A tryptophan is the most distinctive residue of this site: a broad aromatic side chain on a helical surface, with basic residues on either side of it. The target is cilia- and flagella-associated protein 141 from Eutheria, and the sequence shown may be one domain of it. The binder is an 85-residue minibinder that meets the target with two helices joined by a loop. Nobody measured binding here: the structures and the outcomes alike were computed by a structure prediction model.

Target sequence: MSAEKMTKLEENLQRAVALKKTVDRWRNFHIHCMWQTTLDQRRNLFAALRMKDTKEQELALSNKQLLVVRQAALHELFEKEYQQYQQELNQMGKAFYEERL

Starting design: SRVARLLRELLRRLSEKEAAKAELASVIAEIARNRARADGDDDRRQRRRDERDGRRAMRKLDRARDDVIRAADRLRDAIDEVIAQ

In silico complex, binder last:
């Protein structure tokens, strides 16, 4: 095997290792934040479905306002990190368009 | 290669998940408009349609999220095979 082939193989291995690390981080983060984003989306759906009957819910939210604000802030942080990981995957995908791996 | 194919599959599933997320947001907005327009009138059948549409869009998003996880797992396994060689 020529020195050029060995160098190319090593570069592909390094890209594979980097991609694995990115996929592992992203998958673990996605699982951790998936529950919160799903709960927020279900809450938004139920709020829209119950607009005419939401008066009692609005009055009850006074004691829960801080929790709603904190959950919204955590959701925004998770979405930003999620988008960053997706961008990393897209960049790594462009590096792996070759059929050698 | 298998890694390249599975990476393209993961990226496709990510795109499909974003589309399902946008579809759910659009359905929620339409439900809100239906509630505002129907004020004062009985629309029990529209409410049932809205409930079905909302549940369908949510299930579609849930499936798209699961598809992303499965694609990531398959990709990880393929990468592990390359590294082990």
């Amino acid at each position: 095997m020529s020195a050029e082939k060995m160098t190319k193989l090593e570069e592909n291995l390094q890209r594979a290792v980097a991609l694995k690390k990115t996929v592992d981080r992203w998958r673990n983060f996605h699982i951790h934040c998936m529950w919160q984003t799903t709960l927020d989306q279900r809450r938004n759906l139920f709020a829209a479905l119950r607009m005419k009957d939401t008066k009692e819910q609005e009055l009850a939210l006074s004691n829960k306002q801080l929790l709603v604000v904190r959950q919204a802030a955590l959701h925004e942080l998770f979405e930003k990190e999620y988008q960053q990981y997706q961008q990393e995957l897209n960049q790594m995908g462009k590096a792996f368009y070759e059929e050698r791996l | 290669s298998r890694v390249a194919r599975l990476l393209r599959e993961l990226l496709r599933r990510l795109s499909e998940k974003e589309a399902a997320k946008a579809e759910l947001a659009s359905v929620i907005a339409e439900i809100a408009r239906n509630r505002a327009r129907a004020d004062g009138d009985d629309d029990r059948r529209q409410r049932r349609r809205d409930e079905r549409d909302g549940r369908r869009a949510m299930r579609k998003l849930d499936r798209a999220r699961d598809d992303v996880i499965r694609a990531a797992d398959r990709l990880r396994d393929a990468i592990d095979e390359v590294i082990a060689q």

The tryptophan is W26 of the target. Around it lie target V23, D24, R27 and H30, with K20 one turn earlier. Further along, target Q41, R42, N44, L45, A48 and L49 lead to a loop that begins at M51. In the starting model, binder L14 and V68 packed against W26. Binder D62, D73 and D80 formed salt bridges with target R42, R27 and K20, while binder I28 and I31 covered the stretch from N44 to L49.

## Round 1: K21N + A25S + A32I

These three helix 1 mutations together ranked better than the starting design, and all three were carried forward. K21 had made a salt bridge with target E79; N21 hydrogen-bonded to target Q41 instead. A25 had no steady target contact, whereas S25 also hydrogen-bonded to Q41. A32 had only grazed target A48 and M51, and I32 packed firmly on M51. The gain probably reflects polar groups meeting a polar glutamine and a larger nonpolar side chain meeting methionine, but this round could not divide the credit.

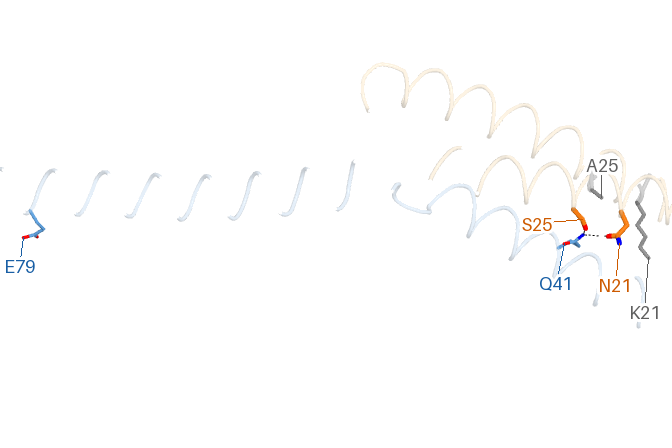
Close-up of K21N and A25S, with the old side chains gray, the new ones orange, and target Q41 and E79 blue. Dashes in these pictures mark polar contacts in a single prediction; the description keeps to bonds found in a majority of the models.

## Round 2: D73Q

This single helix 2 mutation ranked worse than the working design, which stayed as it was. D73 had formed a salt bridge with target R27, and Q73 only brushed that arginine. The likely reason is charge: glutamine is polar but neutral, so it cannot replace an acid in a salt bridge.

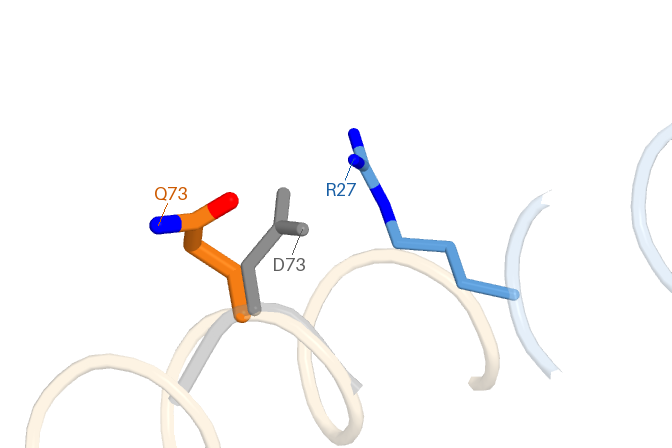
Close-up of D73Q, with target R27.

## Round 3: N21K

With this mutation, which put the original helix 1 lysine back, the design was inferior by the score, and N21 was kept. K21 recovered its salt bridge with target E79, but the hydrogen bond from N21 to target Q41 disappeared, and so did the one from binder S25. Some packing returned elsewhere in helix 1. Because only position 21 changed, the round isolates it: asparagine was predicted to serve better than lysine here, perhaps because polar contact with Q41 counted for more than the ion pair.

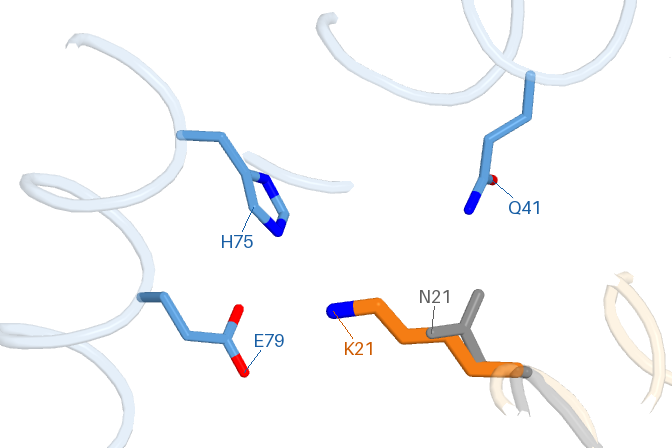
Close-up of N21K, with target Q41, H75 and E79.

## Round 4: L10Y + R76Y

This pair, one mutation in each helix, left predicted affinity about level with the working design, so neither was adopted. L10 had barely met target W26, while Y10 hydrogen-bonded to target H30 and packed on H30 and Y85. R76 had packed on target R27 despite the matching positive charge; Y76 packed on V23 and R27. The whole pose shifted, and binder L75 lost its packing on V23. New aromatic contacts may have been offset by losses elsewhere, though the contacts do not settle it.

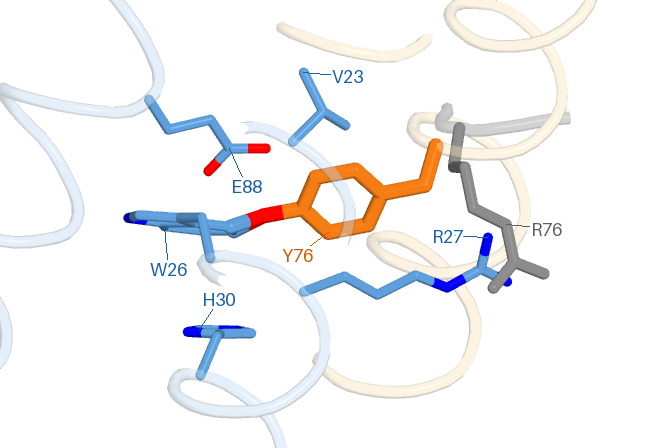
Close-up of R76Y, with target V23, W26, R27, H30 and E88.

## Round 5: I32K + I79L

Together these mutations, in helix 1 and helix 2, performed about as well in silico as the working design, which did not change. I32 had packed on target M51, and K32 lay against both A48 and M51. I79 had packed on target L19, K20 and V23; L79 kept the first two and exchanged V23 for A16. Both positions still packed on the target, which may be why little changed: lysine has a long carbon chain, and leucine is as greasy as isoleucine.

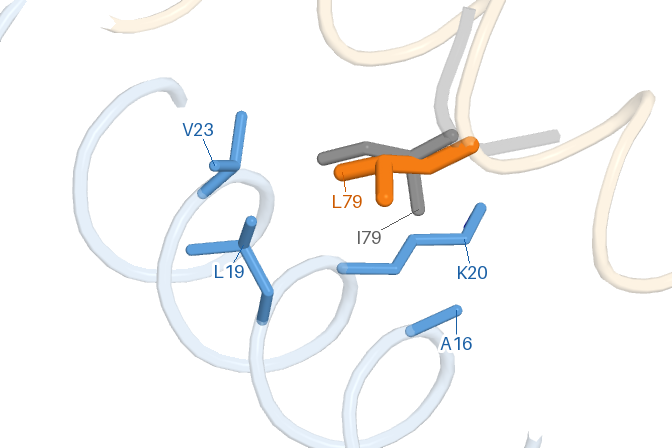
Close-up of I79L, with target A16, L19, K20 and V23.

## Round 6: R35K + I69R

The double mutant, changed near the end of helix 1 and in the middle of helix 2, ranked worse and was dropped. K35 did not lack contacts: it kept its packing on target M51, added A48 and L49, and hydrogen-bonded to the backbone of L49. At the other site, I69 had packed on target I31, but R69 ended up close to R27, positive beside positive. That repulsion is a plausible cause, although the two mutations were never tried apart.

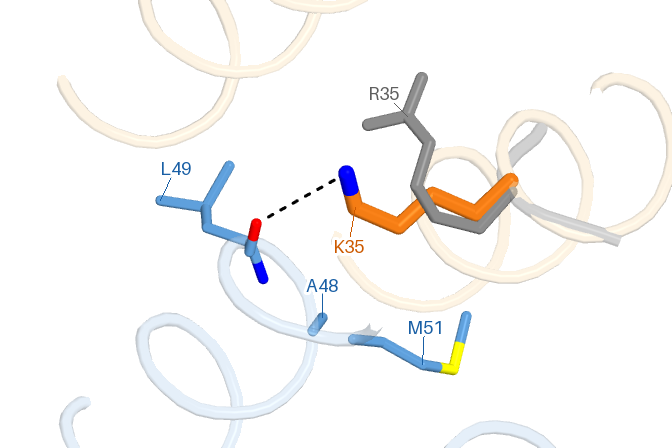
Close-up of R35K, with target A48, L49 and M51.

## Round 7: L14E + I31E + I79V

This triple mutant ranked far worse than the working design, which was retained. L14 had packed on target W26, I31 on A48 and L49, and I79 on L19, K20 and V23. For the mutant, the model settled on no pose that could be trusted, so its new contacts cannot be described. The most likely trouble is the two glutamates, which put negative charge where nonpolar side chains had packed. The share of each mutation remains unknown.

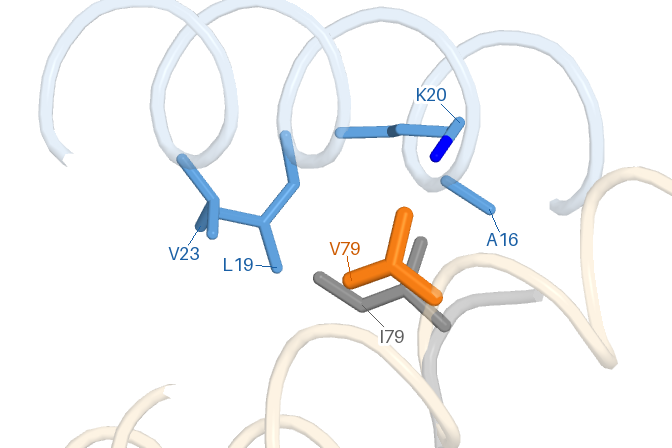
Close-up of I79V, with target A16, L19, K20 and V23.

## Round 8: I31M

On its own, this helix 1 mutation was expected to reduce affinity, and I31 stayed. The contacts do not show why. I31 had packed on target A48 and L49; M31 kept both and added L45, while other helix 1 leucines also gained packing. Methionine is more flexible than isoleucine, so holding it in place may cost more, but that is only a guess.

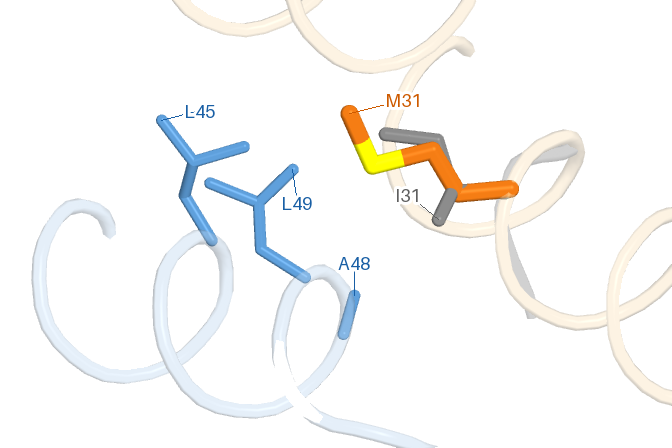
Close-up of I31M, with target L45, A48 and L49.

## Round 9: L24Y + R65D

This pair, one mutation per helix, underperformed the working design in silico by a wide margin and was rejected. Y24 still packed on target Q41 and added a hydrogen bond to its backbone. R65 had packed on target W35 and T38, close to the like-charged R42, whereas D65 packed on M34. Binder S25 and L61 lost their contacts with Q41, and I28 lost N44. Those losses may contribute, but they hardly account for so large a drop, and the two mutations cannot be separated.

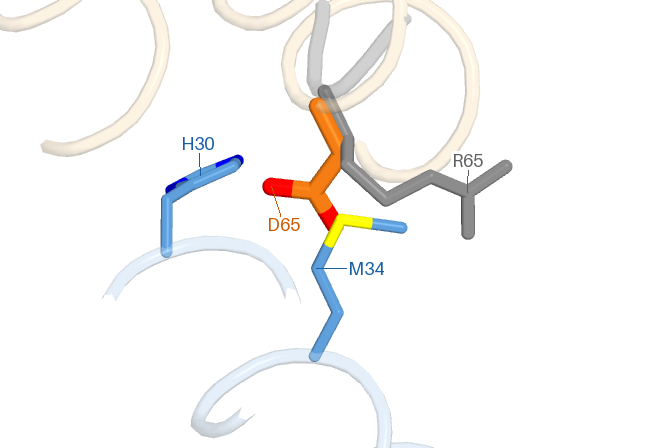
Close-up of R65D, with target H30 and M34.

## Round 10: A36G

This small change near the end of helix 1 gave predicted binding no stronger or weaker than before, and A36 remained. A36 had only skimmed target T54, and G36 had no steady target contact. With so little contact to lose, a flat result is unsurprising.

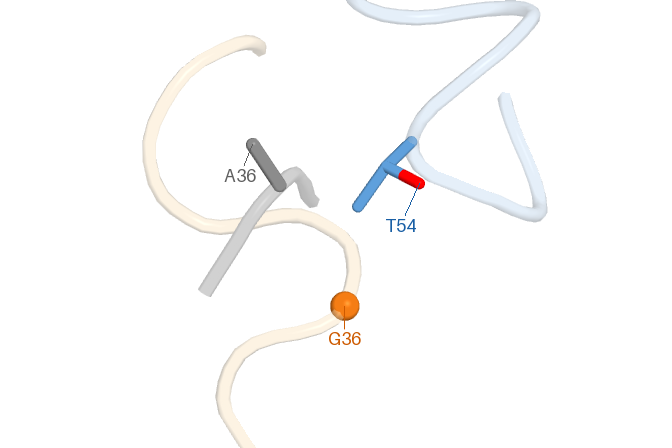
Close-up of A36G, with target T54.

## Round 11: I32L + E51D

Combined, these mutations in helix 1 and helix 2 came out level with the working design, which stood. L32 packed on target A48 and M51, where I32 had packed on M51. E51 had packed on target L49, and the shorter D51 scarcely reached it. One nonpolar side chain simply replaced another at 32, and the acid at 51 probably gained little from a nonpolar leucine.

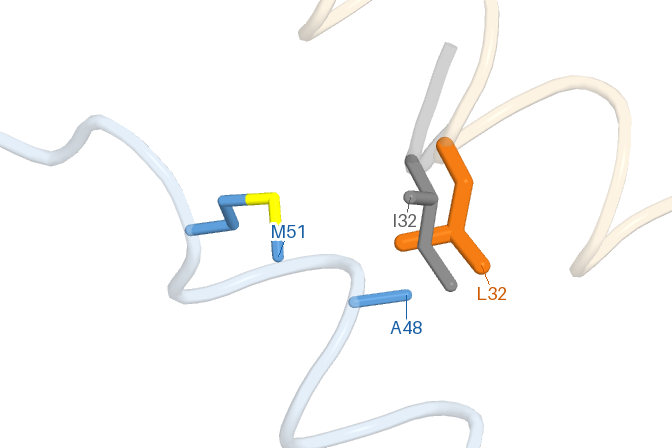
Close-up of I32L, with target A48 and M51.

## Round 12: A38V

This loop mutation made no real difference to the ranking, and A38 was kept. Neither A38 nor V38 held a steady target contact. Binder L7, L11 and L14 picked up packing on target L89, Q86 and Y82, with no predicted benefit. A larger nonpolar side chain probably adds little where it meets nothing.

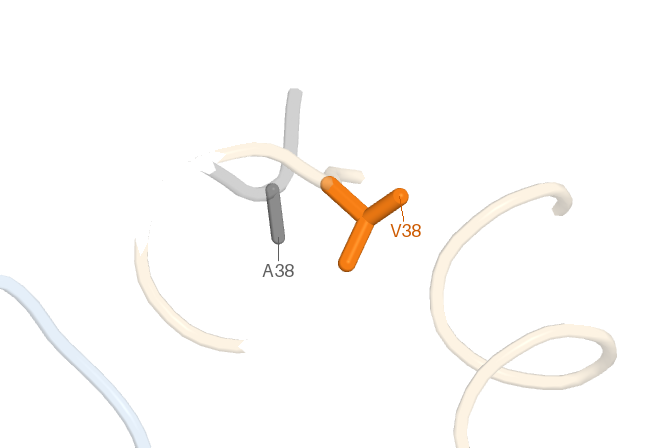
Close-up of A38V, with no target residue close enough to be drawn.

## Round 13: R76Q

This helix 2 mutation was superior by the score and entered the working design. R76 had packed on target R27 while carrying the same charge. Q76 packed on V23 and hydrogen-bonded to both D24 and R27. A neutral polar side chain probably suits a place between an acid and a base, and it removes the clash of like charges. Only this position changed, so the predicted gain belongs to it.

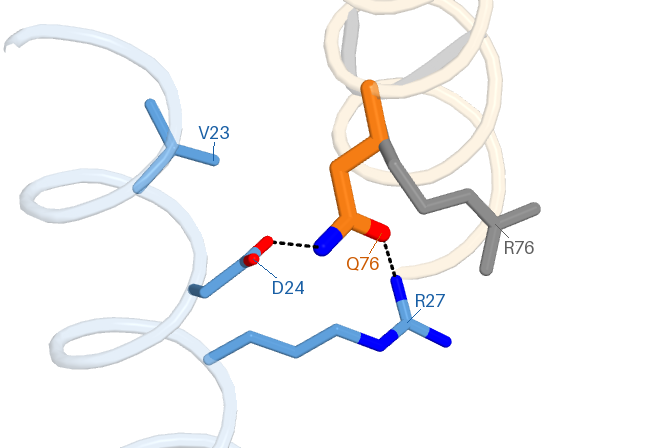
Close-up of R76Q, with target V23, D24 and R27.

## Round 14: K17H + A72F

The pair, one mutation in each helix, outperformed the working design in silico, and both were carried forward. H17 packed on target M34, just as K17 had. A72 had packed only on target W26, while F72 reached V23, W26, R27 and H30. The wider aromatic contact is the likelier source of the gain, but neither mutation was tested alone.

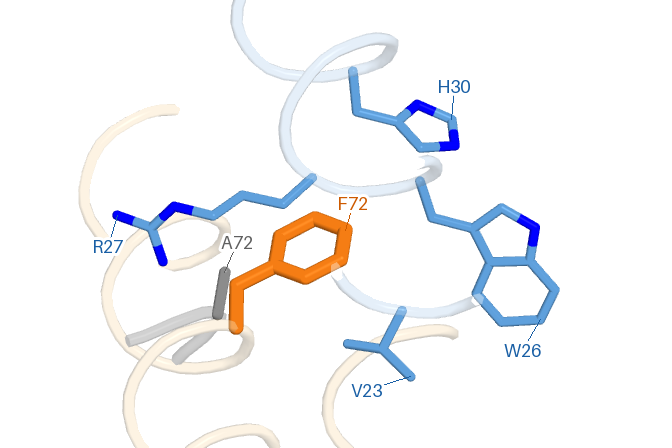
Close-up of A72F, with target V23, W26, R27 and H30.

## Round 15: G40H + E51R

With these two mutations, in the loop and early in helix 2, predicted binding was essentially unchanged, so neither was kept. Position 40 had no steady target contact with either residue. E51 had packed on target L49, and R51 barely met it. Binder R47 also lost its salt bridge with target E56, yet the ranking held. Position 51 seems to matter little, presumably because a charged side chain gains little from leucine.

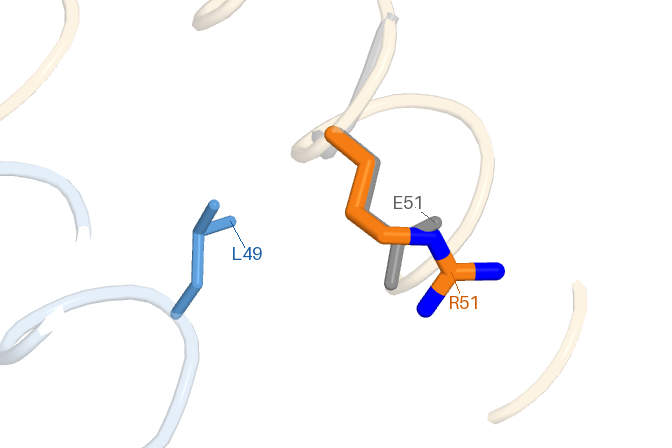
Close-up of E51R, with target L49.

## Round 16: Q76E

This helix 2 mutation ranked on a par with the working design, and Q76 stayed. Q76 had hydrogen-bonded to target D24 and R27. E76 formed a salt bridge with R27 and packed on K20 and V23, but sat close to D24, negative beside negative. The attraction and the repulsion may roughly cancel.

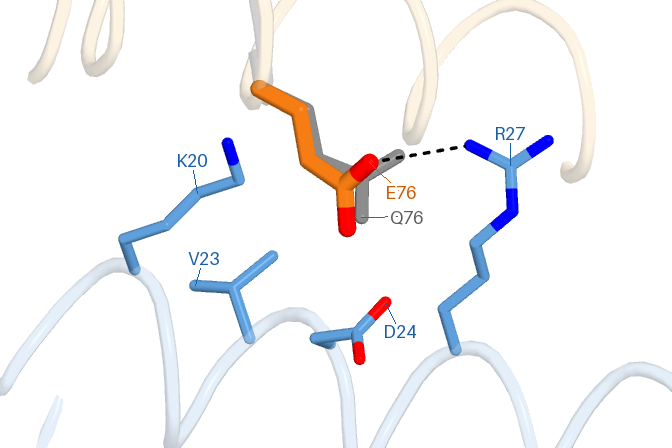
Close-up of Q76E, with target K20, V23, D24 and R27.

## The final design

The best design overall was the one from round 14. It carries K17H, K21N, A25S, A32I, A72F and R76Q, and it ranked far better than the starting design, with a confidently predicted interface.

Final design: SRVARLLRELLRRLSEHEAANAELSSVIAEIIRNRARADGDDDRRQRRRDERDGRRAMRKLDRARDDVIRAFDRLQDAIDEVIAQ

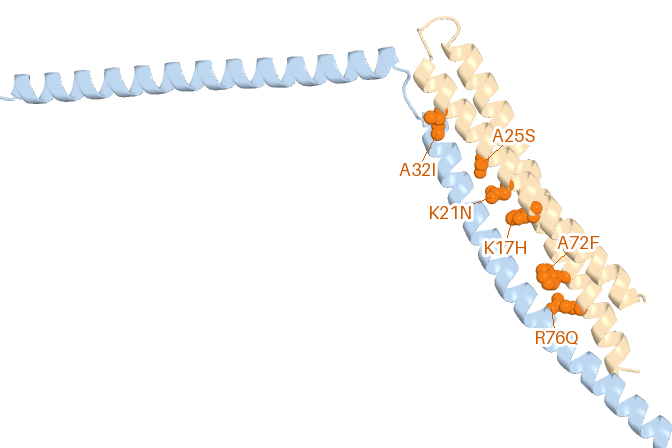
The whole final complex, target pale blue and binder pale orange, with the side chains that differ from the start as orange spheres.

## What this target wants from a binder

The predictions favor a nonpolar face on both binder helices. In helix 1, I28 and I31 cover target N44, L45, A48 and L49, and isoleucine was preferred to methionine at 31. Position 32 should pack on M51, but isoleucine, leucine and lysine all seemed acceptable there, the last two tested only alongside other mutations. In helix 2, F72 spans V23, W26, R27 and H30, though its benefit was never separated from that of H17. I79 packs nearby, and leucine appeared to serve as well.

Polar side chains need matching partners. Asparagine at 21 was favored over lysine, facing Q41. An acid at 73 suits R27, and neutral glutamine did worse. At 76, between D24 and R27, glutamine improved on arginine, and glutamate equaled it.

The predictions advise against acids at 14 and 31 and, more tentatively, against arginine at 69 and aspartate at 65, since each of these was tried only in combination. Positions 36, 38, 40 and 51 appear tolerant, so changes there promise little.